# Annotated Walk-Through: Designing an Antibody Fv Against a Bacterial ATPase

The target is an ATPase from bacteria, and the sequence used may be one domain of it.

Target sequence: MKIAIPTAQGKLAMHFGHCETFTLIDVADQTITTTEEVQAPPHEPGLLPRWLGEKGVSHIIAGGMGQHAQQLFGNQNINVIVGAPAETASELVTRYLAGDLTTGINLCDH

Starting antibody Fv, heavy then light variable domain: VH: QVQLVQSGAEVKKPGASVKVSCKASGYNFTNSFMHWVRQAPGQGLEWIGEFRLVINKPNYNEKFKSKATMTVDTSTNTAYMELSSLRSEDTAVYYCASFEVGKYSGAIEYWGQGTLVTVSS VL: DIQMTQSPSSLSASVGDRVTITCSASSSVDYLYWYQQKPGKAPKLLIYDASKLASGVPSRFSGSGSGTDYTFTISSLQPEDIATYYCQQKRGNSRTFGQGTKVEIK

Structure prediction before any mutation:
Amino acid sequence: MKIAIPTAQGKLAMHFGHCETFTLIDVADQTITTTEEVQAPPHEPGLLPRWLGEKGVSHIIAGGMGQHAQQLFGNQNINVIVGAPAETASELVTRYLAGDLTTGINLCDH
Amino acid sequence: QVQLVQSGAEVKKPGASVKVSCKASGYNFTNSFMHWVRQAPGQGLEWIGEFRLVINKPNYNEKFKSKATMTVDTSTNTAYMELSSLRSEDTAVYYCASFEVGKYSGAIEYWGQGTLVTVSS
Amino acid sequence: DIQMTQSPSSLSASVGDRVTITCSASSSVDYLYWYQQKPGKAPKLLIYDASKLASGVPSRFSGSGSGTDYTFTISSLQPEDIATYYCQQKRGNSRTFGQGTKVEIK
Repeated sequence: MKIAIPTAQGKLAMHFGHCETFTLIDVADQTITTTEEVQAPPHEPGLLPRWLGEKGVSHIIAGGMGQHAQQLFGNQNINVIVGAPAETASELVTRYLAGDLTTGINLCDH
Repeated sequence: QVQLVQSGAEVKKPGASVKVSCKASGYNFTNSFMHWVRQAPGQGLEWIGEFRLVINKPNYNEKFKSKATMTVDTSTNTAYMELSSLRSEDTAVYYCASFEVGKYSGAIEYWGQGTLVTVSS
Repeated sequence: DIQMTQSPSSLSASVGDRVTITCSASSSVDYLYWYQQKPGKAPKLLIYDASKLASGVPSRFSGSGSGTDYTFTISSLQPEDIATYYCQQKRGNSRTFGQGTKVEIK
């Protein structure tokens, strides 16, 4: 599995659409195997879900994400987790895999 | 409406096996954990283990590793637990139970109706 | 393995009484939950993360504690609160229920 997290300075960026960096985390046998930072392509409607889909991303963990963007990720067969706290990518993934990640309000829920 | 609907009661002889099913609906099955919990007559709750749908892997209570086998079929949103080498002390109600990741810090929110497995000689 | 000991194992109280149940762990736990099980029914989540109420749970239920010692309180016992109450700990990849506390009305 491959999980994408929009990040700034090593932590979750609260604005999904304005982040310049994604941290991509590979997981095998409940263990983080690789961590990679990649630059996002130029901002363009609908591009990020397709671009992450082409990278083999299966999951995205984000702070805020609008409902239209969530649908576009769904169309790429990418599971969406919203409302995540501003923690490191590895902390978020570790808690997600263990089932104890707690999410708050999605401020972008329109 | 979240529902976990379990298969019906079973009567087995010692040494047999049983497979209990749990069909889930009304929530995101693949973003969830499916637990199995047993309760012998007049006794407390005992955690058997969990199937972590988020990574498609089981995680067993050590006590049950050689007794229970947990599987899922994501095409039907159905979880299964098979118990092998049944003994009379395996007589219990078996619950499937679930939560979605992100809610309640891993507390188990959704519960099936229970399946009575009776093992008698 | 973390052992969870509930106290008392049973109690009988009057409607309106304050009821207190404790859960003691053999070592520090990561998360603690409280469940209610009415006779013949599946358990129901009441409290998560030691002290937070699940959605729709009446405010007469509360929890507190940290580390190894946890307390569950019903501020004013009601007839519908007749049940067995269980704590459950989570630490790492393991979960343990307490033995349960049966609550009855006098």

Every structure and every verdict on binding below was computed from a modeled interface, and none was measured in a laboratory. The prefixes H: and L: mark the antibody's heavy and light chains, each numbered sequentially from its first residue.

## H:glycine 102 to serine, H:glycine 106 to serine

Both swaps fell in the third heavy-chain loop, CDR-H3. The variant scored far below the starting design, a large predicted loss, so the start remained the working design. H:Gly102 had paired backbone to backbone with target Leu101 and Thr103; as serine it only grazed them. H:Ser106 did gain hydrogen bonds with target Gly99 and Asp100, but these did not rescue the prediction. One inference is that even a small side chain at 102 crowds a spot where the two backbones need to meet.

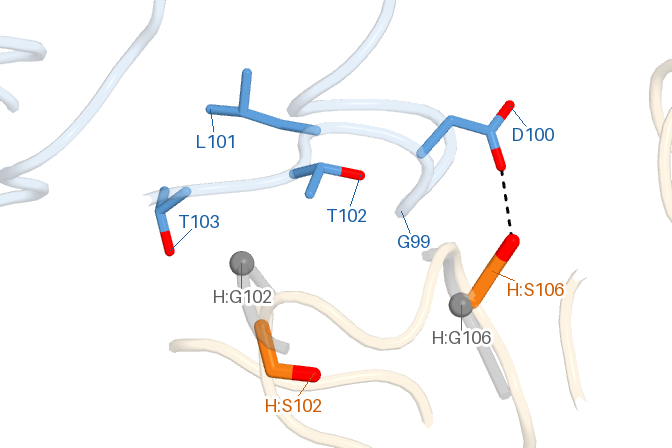
Close-up of H:glycine 102 to serine and H:glycine 106 to serine, with the old side chains gray, the new ones orange and target residues Gly99, Asp100, Leu101, Thr102 and Thr103 blue. Only one of the repeated predictions is pictured each time, with dashes for its possible hydrogen bonds; some don't hold up in repeat predictions, and the text doesn't count them.

## H:isoleucine 55 to leucine, H:glycine 106 to alanine

One swap sat in CDR-H2, the other in CDR-H3. Together they gave a predicted gain, and both were carried forward into the working design. H:Ile55 had rested against target Gln30; H:Leu55 covered Gln30 and reached Leu97 as well. H:Ala106 settled against Asp100, which glycine had only brushed. The gain came despite the loss of H:Ser105's hydrogen bond to Thr102 and L:Lys90's salt bridge with Asp100. Added nonpolar contact probably helped, though the pair cannot be separated.

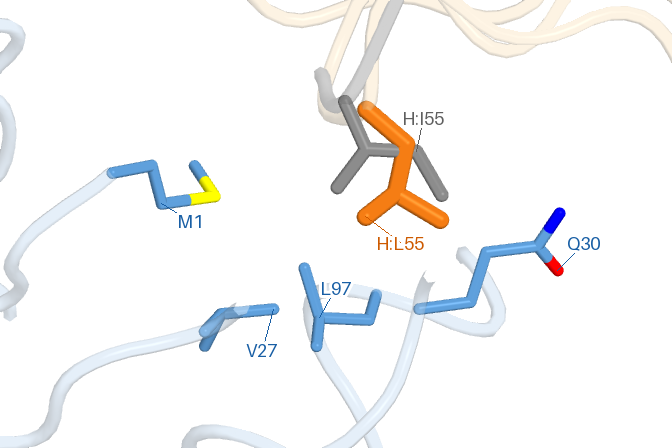
Close-up of H:isoleucine 55 to leucine beside target residues Met1, Val27, Gln30 and Leu97.

## H:valine 54 to isoleucine, L:lysine 90 to arginine

These swaps touched CDR-H2 and the third light-chain loop, CDR-L3. By the model, the variant was about as likely to bind as the working design, which was kept unchanged. H:Ile54 held valine's contact with target Tyr96 and added Leu97. L:Arg90 formed a hydrogen bond to the backbone of Ala98 and a salt bridge with Asp100, where lysine had merely touched Ala98. The contacts do not explain why these additions brought no predicted benefit.

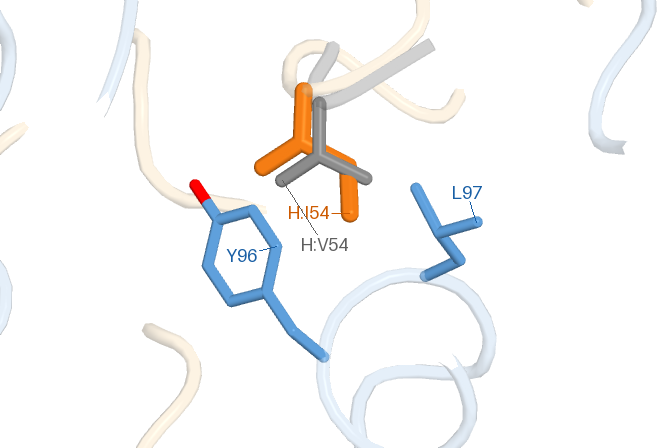
Close-up of H:valine 54 to isoleucine beside target residues Tyr96 and Leu97.

## H:lysine 57 to arginine, H:serine 105 to valine, L:tyrosine 31 to glutamate

Here three loops changed at once: CDR-H2, CDR-H3 and CDR-L1. The combination was expected to hurt binding badly, and none of it was kept. L:Tyr31 had both hydrogen-bonded with target Asp100 and lain against it; L:Glu31 made no steady contact. H:Val105 did lean on Asp100, while H:Arg57 touched Asp29 only lightly, much as lysine had. Losing the tyrosine contact, with a negative charge put near an acidic residue, is a plausible cause, but the three swaps were not tested apart.

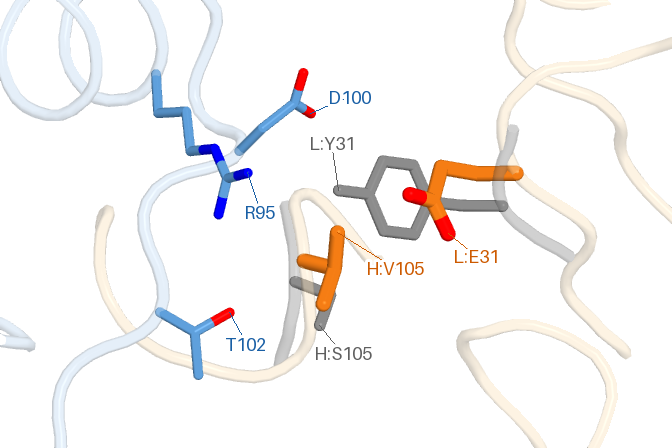
Close-up of H:serine 105 to valine and L:tyrosine 31 to glutamate beside target residues Arg95, Asp100 and Thr102.

## H:asparagine 28 to glycine, L:tyrosine 31 to alanine

This variant changed CDR-H1 and returned to the tyrosine in CDR-L1. It was less likely to bind, by the model, and the working design stood. H:Asn28 had offered only a light touch on target Asn79, which glycine gave up. L:Ala31 lost both the hydrogen bond and the packing that tyrosine had made with Asp100. Alanine is small and has no polar group to replace tyrosine's, which may account for much of the loss, although H:Gly28 could have contributed.

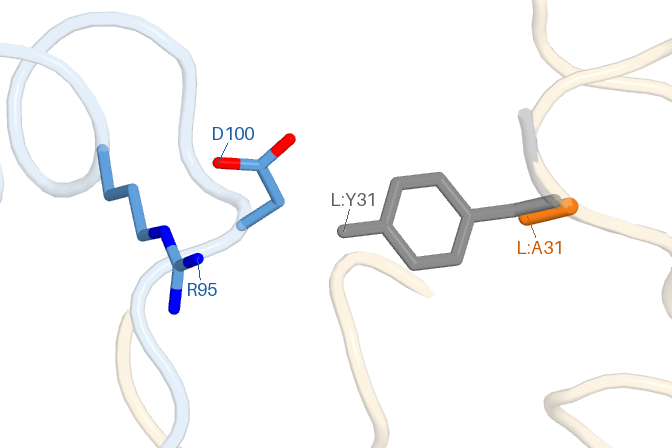
Close-up of L:tyrosine 31 to alanine beside target residues Arg95 and Asp100.

## H:arginine 52 to tyrosine, H:leucine 55 to arginine

Two CDR-H2 residues were swapped together. The result was a large predicted loss, so neither was adopted. In the working design, H:Arg52 lightly touched target Gln30 and Leu97, and H:Leu55 packed against the same two residues. The model could not place the variant reliably, so its new contacts cannot be read. A charged arginine is a poor replacement for leucine's nonpolar contact with Leu97, which may be part of the story.

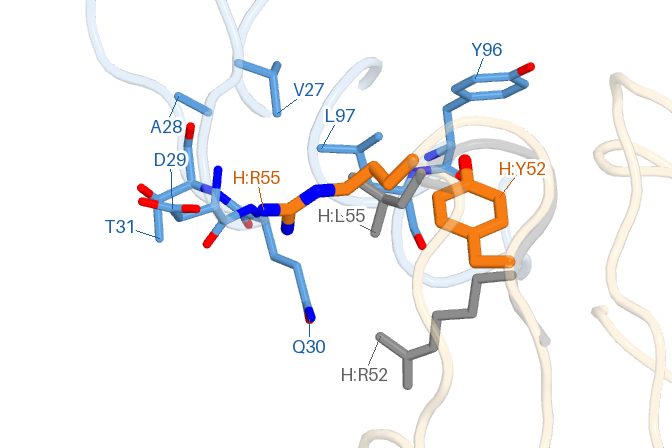
Close-up of H:arginine 52 to tyrosine and H:leucine 55 to arginine, with the variant laid onto the earlier design's pose, beside target residues Val27, Ala28, Asp29, Gln30, Thr31, Tyr96 and Leu97.

## H:asparagine 28 to serine, H:valine 54 to isoleucine

A CDR-H1 swap was joined to the CDR-H2 isoleucine seen earlier. The variant scored below the working design, which therefore did not change. H:Ser28 lost asparagine's faint contact with target Asn79, and H:Asn31 nearby lost its hydrogen bond to Tyr96. H:Ile54 again reached Leu97 as well as Tyr96, and L:Lys90 regained a salt bridge with Asp100. Since isoleucine 54 had come out even in other company, the lost polar contacts in CDR-H1 are the likelier culprits, though this is not proven.

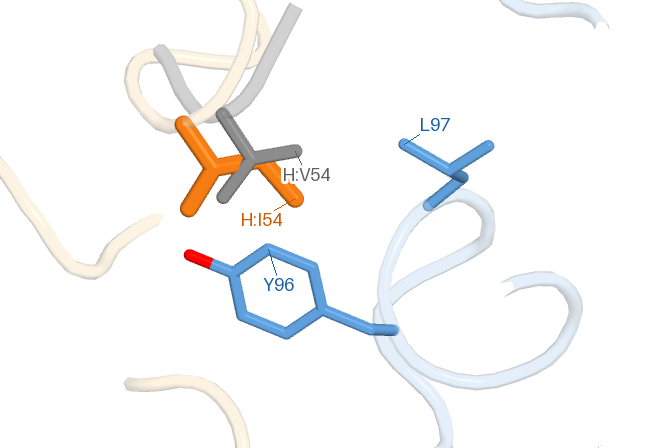
Close-up of H:valine 54 to isoleucine beside target residues Tyr96 and Leu97.

## H:valine 101 to serine, H:serine 105 to tyrosine

Both swaps were in CDR-H3. They brought a large predicted loss and were dropped. H:Val101 had packed against target Tyr96 and Gly99; H:Ser101 kept only a faint touch on Tyr96. H:Tyr105 made a hydrogen bond to Thr102 through its own backbone, and L:Lys90 gained a salt bridge with Asp100, yet L:Tyr31 lost its hydrogen bond there. Serine is smaller and more polar than valine, so weakened nonpolar contact at 101 is a reasonable suspicion.

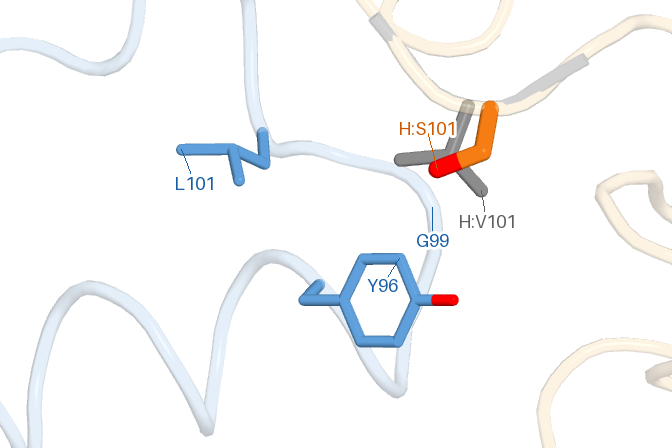
Close-up of H:valine 101 to serine beside target residues Tyr96, Gly99 and Leu101.

## H:arginine 52 to aspartate, H:valine 101 to alanine

One residue in CDR-H2 and one in CDR-H3 changed. The pair was expected to hurt binding severely, and the working design was retained. H:Arg52 had made only light contact with target Gln30 and Leu97, whereas H:Val101 packed against Tyr96 and Gly99. No trustworthy placement emerged for the variant, so what replaced those contacts is unknown. Alanine's smaller side chain may fill the space at 101 less well, but the aspartate could matter too.

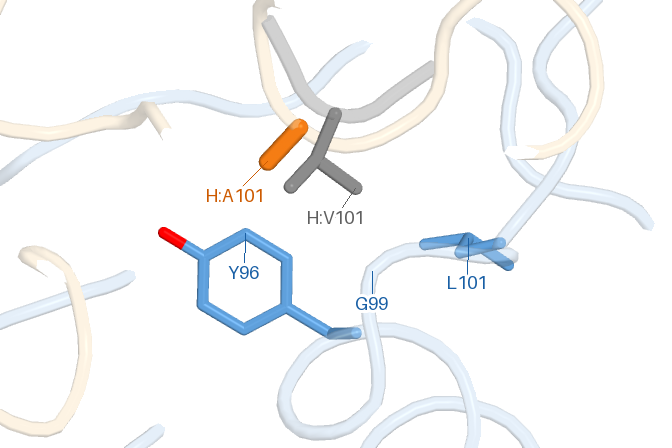
Close-up of H:valine 101 to alanine, with the variant laid onto the earlier design's pose, beside target residues Tyr96, Gly99 and Leu101.

## H:arginine 52 to asparagine, H:serine 105 to leucine, L:serine 94 to threonine

The swaps lay in CDR-H2, CDR-H3 and CDR-L3. This variant scored above the working design, and all three changes were carried forward. H:Asn52 used its side chain to hydrogen-bond to the backbone of target Leu97, where arginine had made only glancing contact. H:Leu105 packed against Asp100, while the serine it replaced had just touched Thr102. L:Thr94, like the serine before it, met nothing on the target. The firmer contacts at 52 and 105 probably underlie the predicted gain, in shares that cannot be divided.

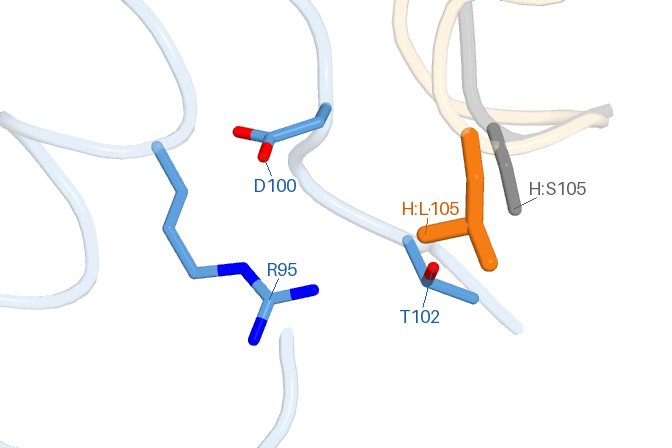
Close-up of H:serine 105 to leucine beside target residues Arg95, Asp100 and Thr102.

## H:methionine 34 to threonine, H:leucine 105 to glutamate

This time CDR-H1 and CDR-H3 were altered. The variant showed a predicted loss, leaving the working design in place. Residue H:34 made no steady contact with the target either before or after. H:Glu105 gave up leucine's packing against target Asp100 and rested on Thr102 instead. A negative charge is unlikely to be comfortable near acidic Asp100, although an indirect effect of H:Thr34 cannot be excluded.

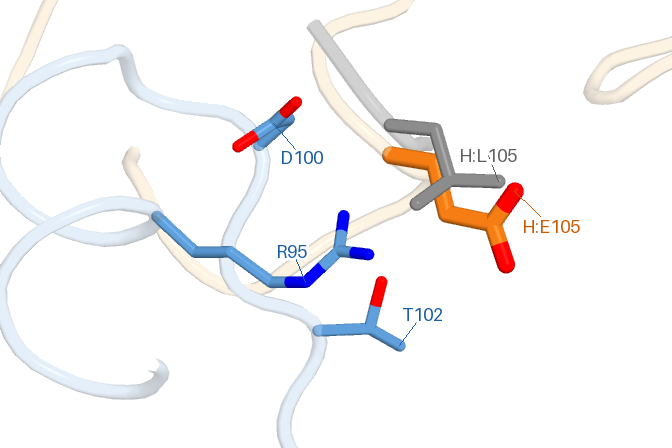
Close-up of H:leucine 105 to glutamate beside target residues Arg95, Asp100 and Thr102.

## H:glycine 102 to serine, H:leucine 105 to tyrosine, L:tyrosine 31 to histidine

Two CDR-H3 swaps were combined with one in CDR-L1. By the model, the variant was far less likely to bind, and it was set aside. All three original residues had useful contacts: H:Gly102 paired through its backbone with target Leu101 and Thr103, while H:Leu105 and L:Tyr31 both covered Asp100. The variant's placement was too uncertain to show what became of them. Added size at 102 is again a candidate cause, but not the only one.

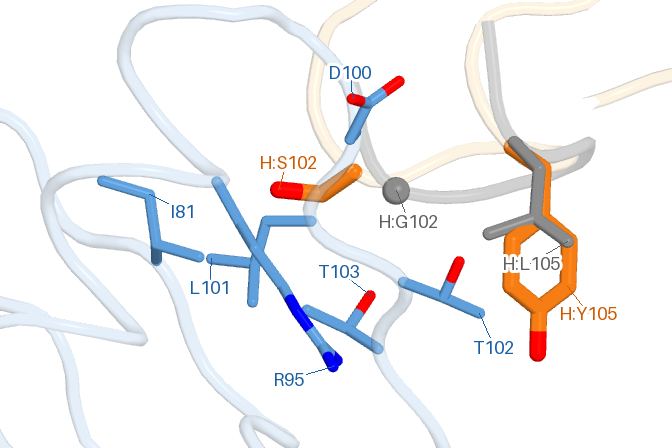
Close-up of H:glycine 102 to serine and H:leucine 105 to tyrosine beside target residues Ile81, Arg95, Asp100, Leu101, Thr102 and Thr103.

## H:valine 54 to isoleucine, H:lysine 57 to histidine

Both of these swaps belonged to CDR-H2. The model gave a predicted gain, and the two entered the working design. H:Ile54 packed against target Tyr96, just as valine had. H:His57 stayed against Gln30, as lysine had, and added a hydrogen bond with it. That extra polar contact is the clearest visible difference, so histidine may have supplied much of the benefit, but it was never tested alone.

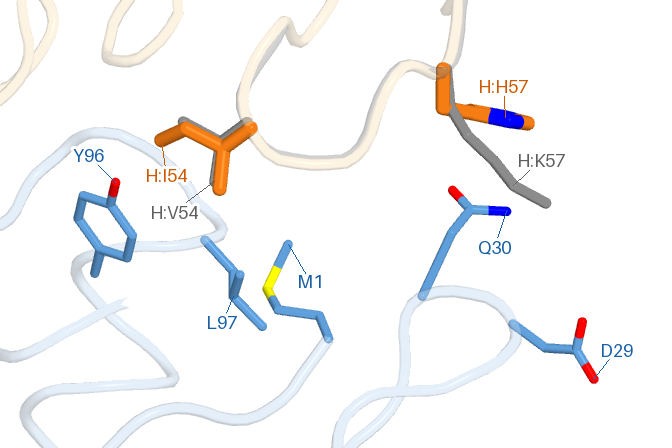
Close-up of H:valine 54 to isoleucine and H:lysine 57 to histidine beside target residues Met1, Asp29, Gln30, Tyr96 and Leu97.

## H:isoleucine 54 to tyrosine, H:histidine 57 to tyrosine, H:glycine 102 to tyrosine

Three tyrosines went in, two in CDR-H2 and one in CDR-H3. The outcome was a large predicted loss, and none was retained. The swaps replaced H:Ile54's packing on target Tyr96, H:His57's contacts with Gln30 and H:Gly102's backbone pairing with Leu101 and Thr103. The model offered no dependable view of the new arrangement. Tyrosine is much bulkier than glycine, so crowding at 102 is a sensible inference, with the other two swaps also under suspicion.

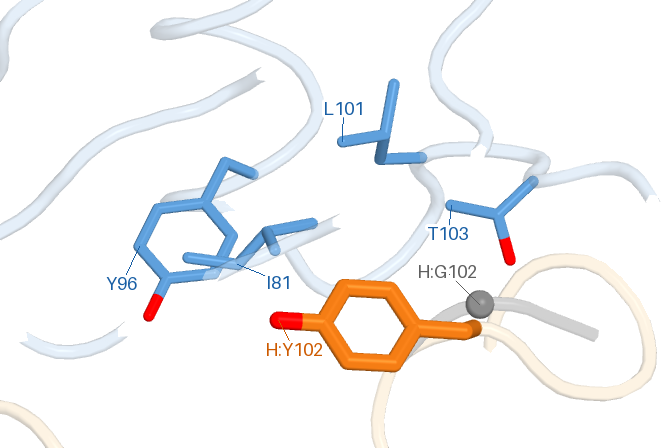
Close-up of H:glycine 102 to tyrosine beside target residues Ile81, Tyr96, Leu101 and Thr103.

## H:lysine 103 to arginine, H:alanine 106 to proline

Both changes were in CDR-H3. The variant scored below the working design and was not adopted. H:Arg103 brushed target Thr103 where lysine had brushed Leu101, and H:Pro106 still packed against Asp100. Elsewhere, H:Gly102 lost its backbone-to-backbone hydrogen bonds with Leu101 and Thr103, and L:Tyr31 lost its hydrogen bond to Asp100. H:Ile54 gained contact with Met1. Proline is stiffer than alanine and may have disturbed the loop, though arginine could have played a part.

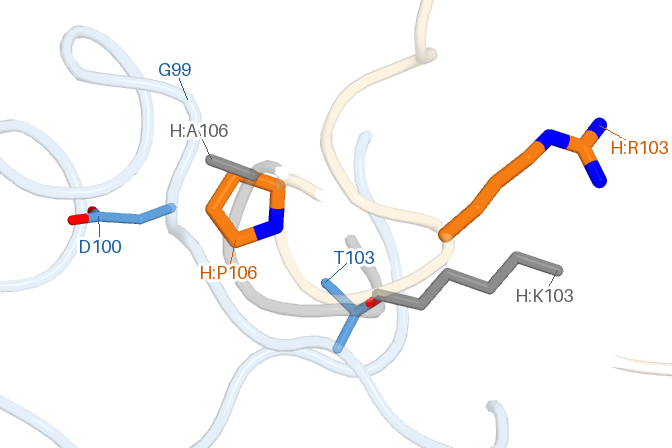
Close-up of H:lysine 103 to arginine and H:alanine 106 to proline beside target residues Gly99, Asp100 and Thr103.

## H:asparagine 31 to isoleucine, H:leucine 55 to glutamate, H:valine 101 to phenylalanine

One swap was made in each heavy-chain loop. Together they were expected to hurt binding greatly, so the working design carried on. H:Asn31 had hydrogen-bonded to target Tyr96, H:Leu55 had packed against Gln30 and Leu97, and H:Val101 against Tyr96 and Gly99. The variant could not be placed with confidence. Its chemistry mismatches these contacts in several ways, most simply in that isoleucine's side chain cannot form the hydrogen bond asparagine made.

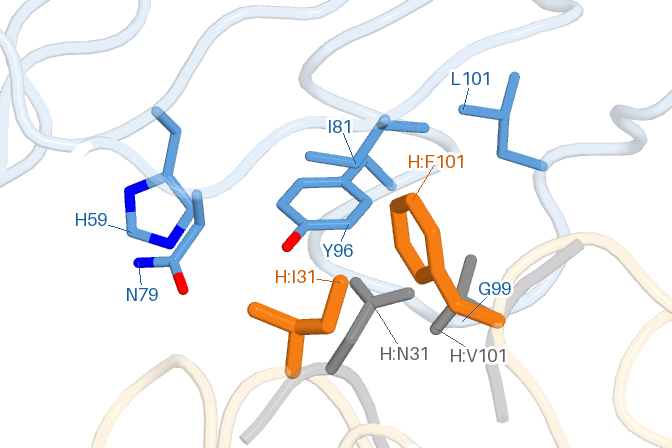
Close-up of H:asparagine 31 to isoleucine and H:valine 101 to phenylalanine, with the variant laid onto the earlier design's pose, beside target residues His59, Asn79, Ile81, Tyr96, Gly99 and Leu101.

## H:leucine 55 to phenylalanine, H:leucine 105 to methionine

The swaps were in CDR-H2 and CDR-H3. They produced a large predicted loss, and both leucines stayed. H:Phe55 spread over target Met1, Val27, Ala28, Asp29 and Gln30 but left Leu97. H:Met105 only skimmed Asp100 and Thr102, where leucine had packed firmly on Asp100. The weaker contact at 105 may have contributed, but the contacts alone do not explain so large a drop.

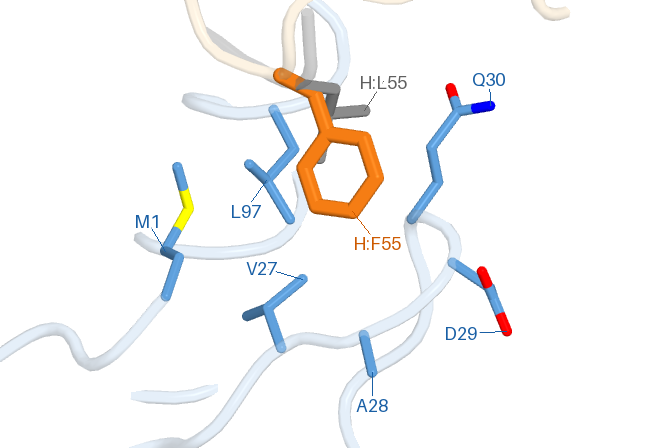
Close-up of H:leucine 55 to phenylalanine beside target residues Met1, Val27, Ala28, Asp29, Gln30 and Leu97.

## The best design

The best design overall was the variant that brought in H:Ile54 and H:His57, on top of H:Asn52, H:Leu55, H:Leu105, H:Ala106 and L:Thr94. It scored far above the starting antibody, a large predicted gain.

Final antibody Fv, heavy then light variable domain: VH: QVQLVQSGAEVKKPGASVKVSCKASGYNFTNSFMHWVRQAPGQGLEWIGEFNLILNHPNYNEKFKSKATMTVDTSTNTAYMELSSLRSEDTAVYYCASFEVGKYLAAIEYWGQGTLVTVSS VL: DIQMTQSPSSLSASVGDRVTITCSASSSVDYLYWYQQKPGKAPKLLIYDASKLASGVPSRFSGSGSGTDYTFTISSLQPEDIATYYCQQKRGNTRTFGQGTKVEIK

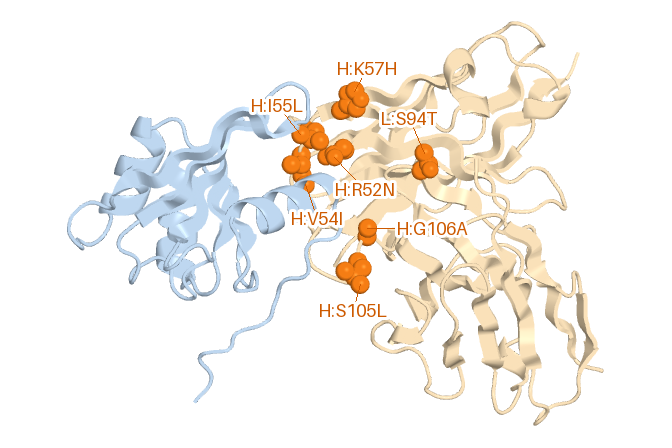
The whole final complex, with the target pale blue, the binder pale orange and the side chains that differ from the start shown as orange spheres.

## What this target wants from a binder

The predictions favor a heavy chain that does most of the work along target residues Tyr96 to Thr103, with Gln30 at one edge and L:Tyr31 helping at Asp100.

In CDR-H3, glycine is favored at H:102, where the backbones pair: serine and tyrosine both appeared only in heavily losing variants. Valine is favored at H:101, against Tyr96 and Gly99, since serine, alanine and phenylalanine all came with large losses. Leucine at H:105 and alanine at H:106 suit the surface of Asp100. Serine and proline at 106, and glutamate, tyrosine and methionine at 105, all accompanied losses.

In CDR-H2, a medium-sized nonpolar side chain is favored at H:55, and leucine fared best; arginine, glutamate and phenylalanine all coincided with large losses. Asparagine at H:52 gains a hydrogen bond to the target's backbone, while tyrosine and aspartate fared badly there. Histidine at H:57 looks promising beside Gln30. At H:54, valine and isoleucine both seem acceptable.

In CDR-H1, the predictions favor keeping H:Asn31 for Tyr96 and, more tentatively, H:Asn28. On the light chain, they favor tyrosine at L:31, because glutamate, alanine and histidine all went with losses.

Almost every swap was tested in company, so these are patterns rather than isolated effects. The broad advice is to match small to tight, nonpolar to nonpolar and polar to polar, to keep negative charge away from Asp100, and not to assume that touching more of the target means a better prediction.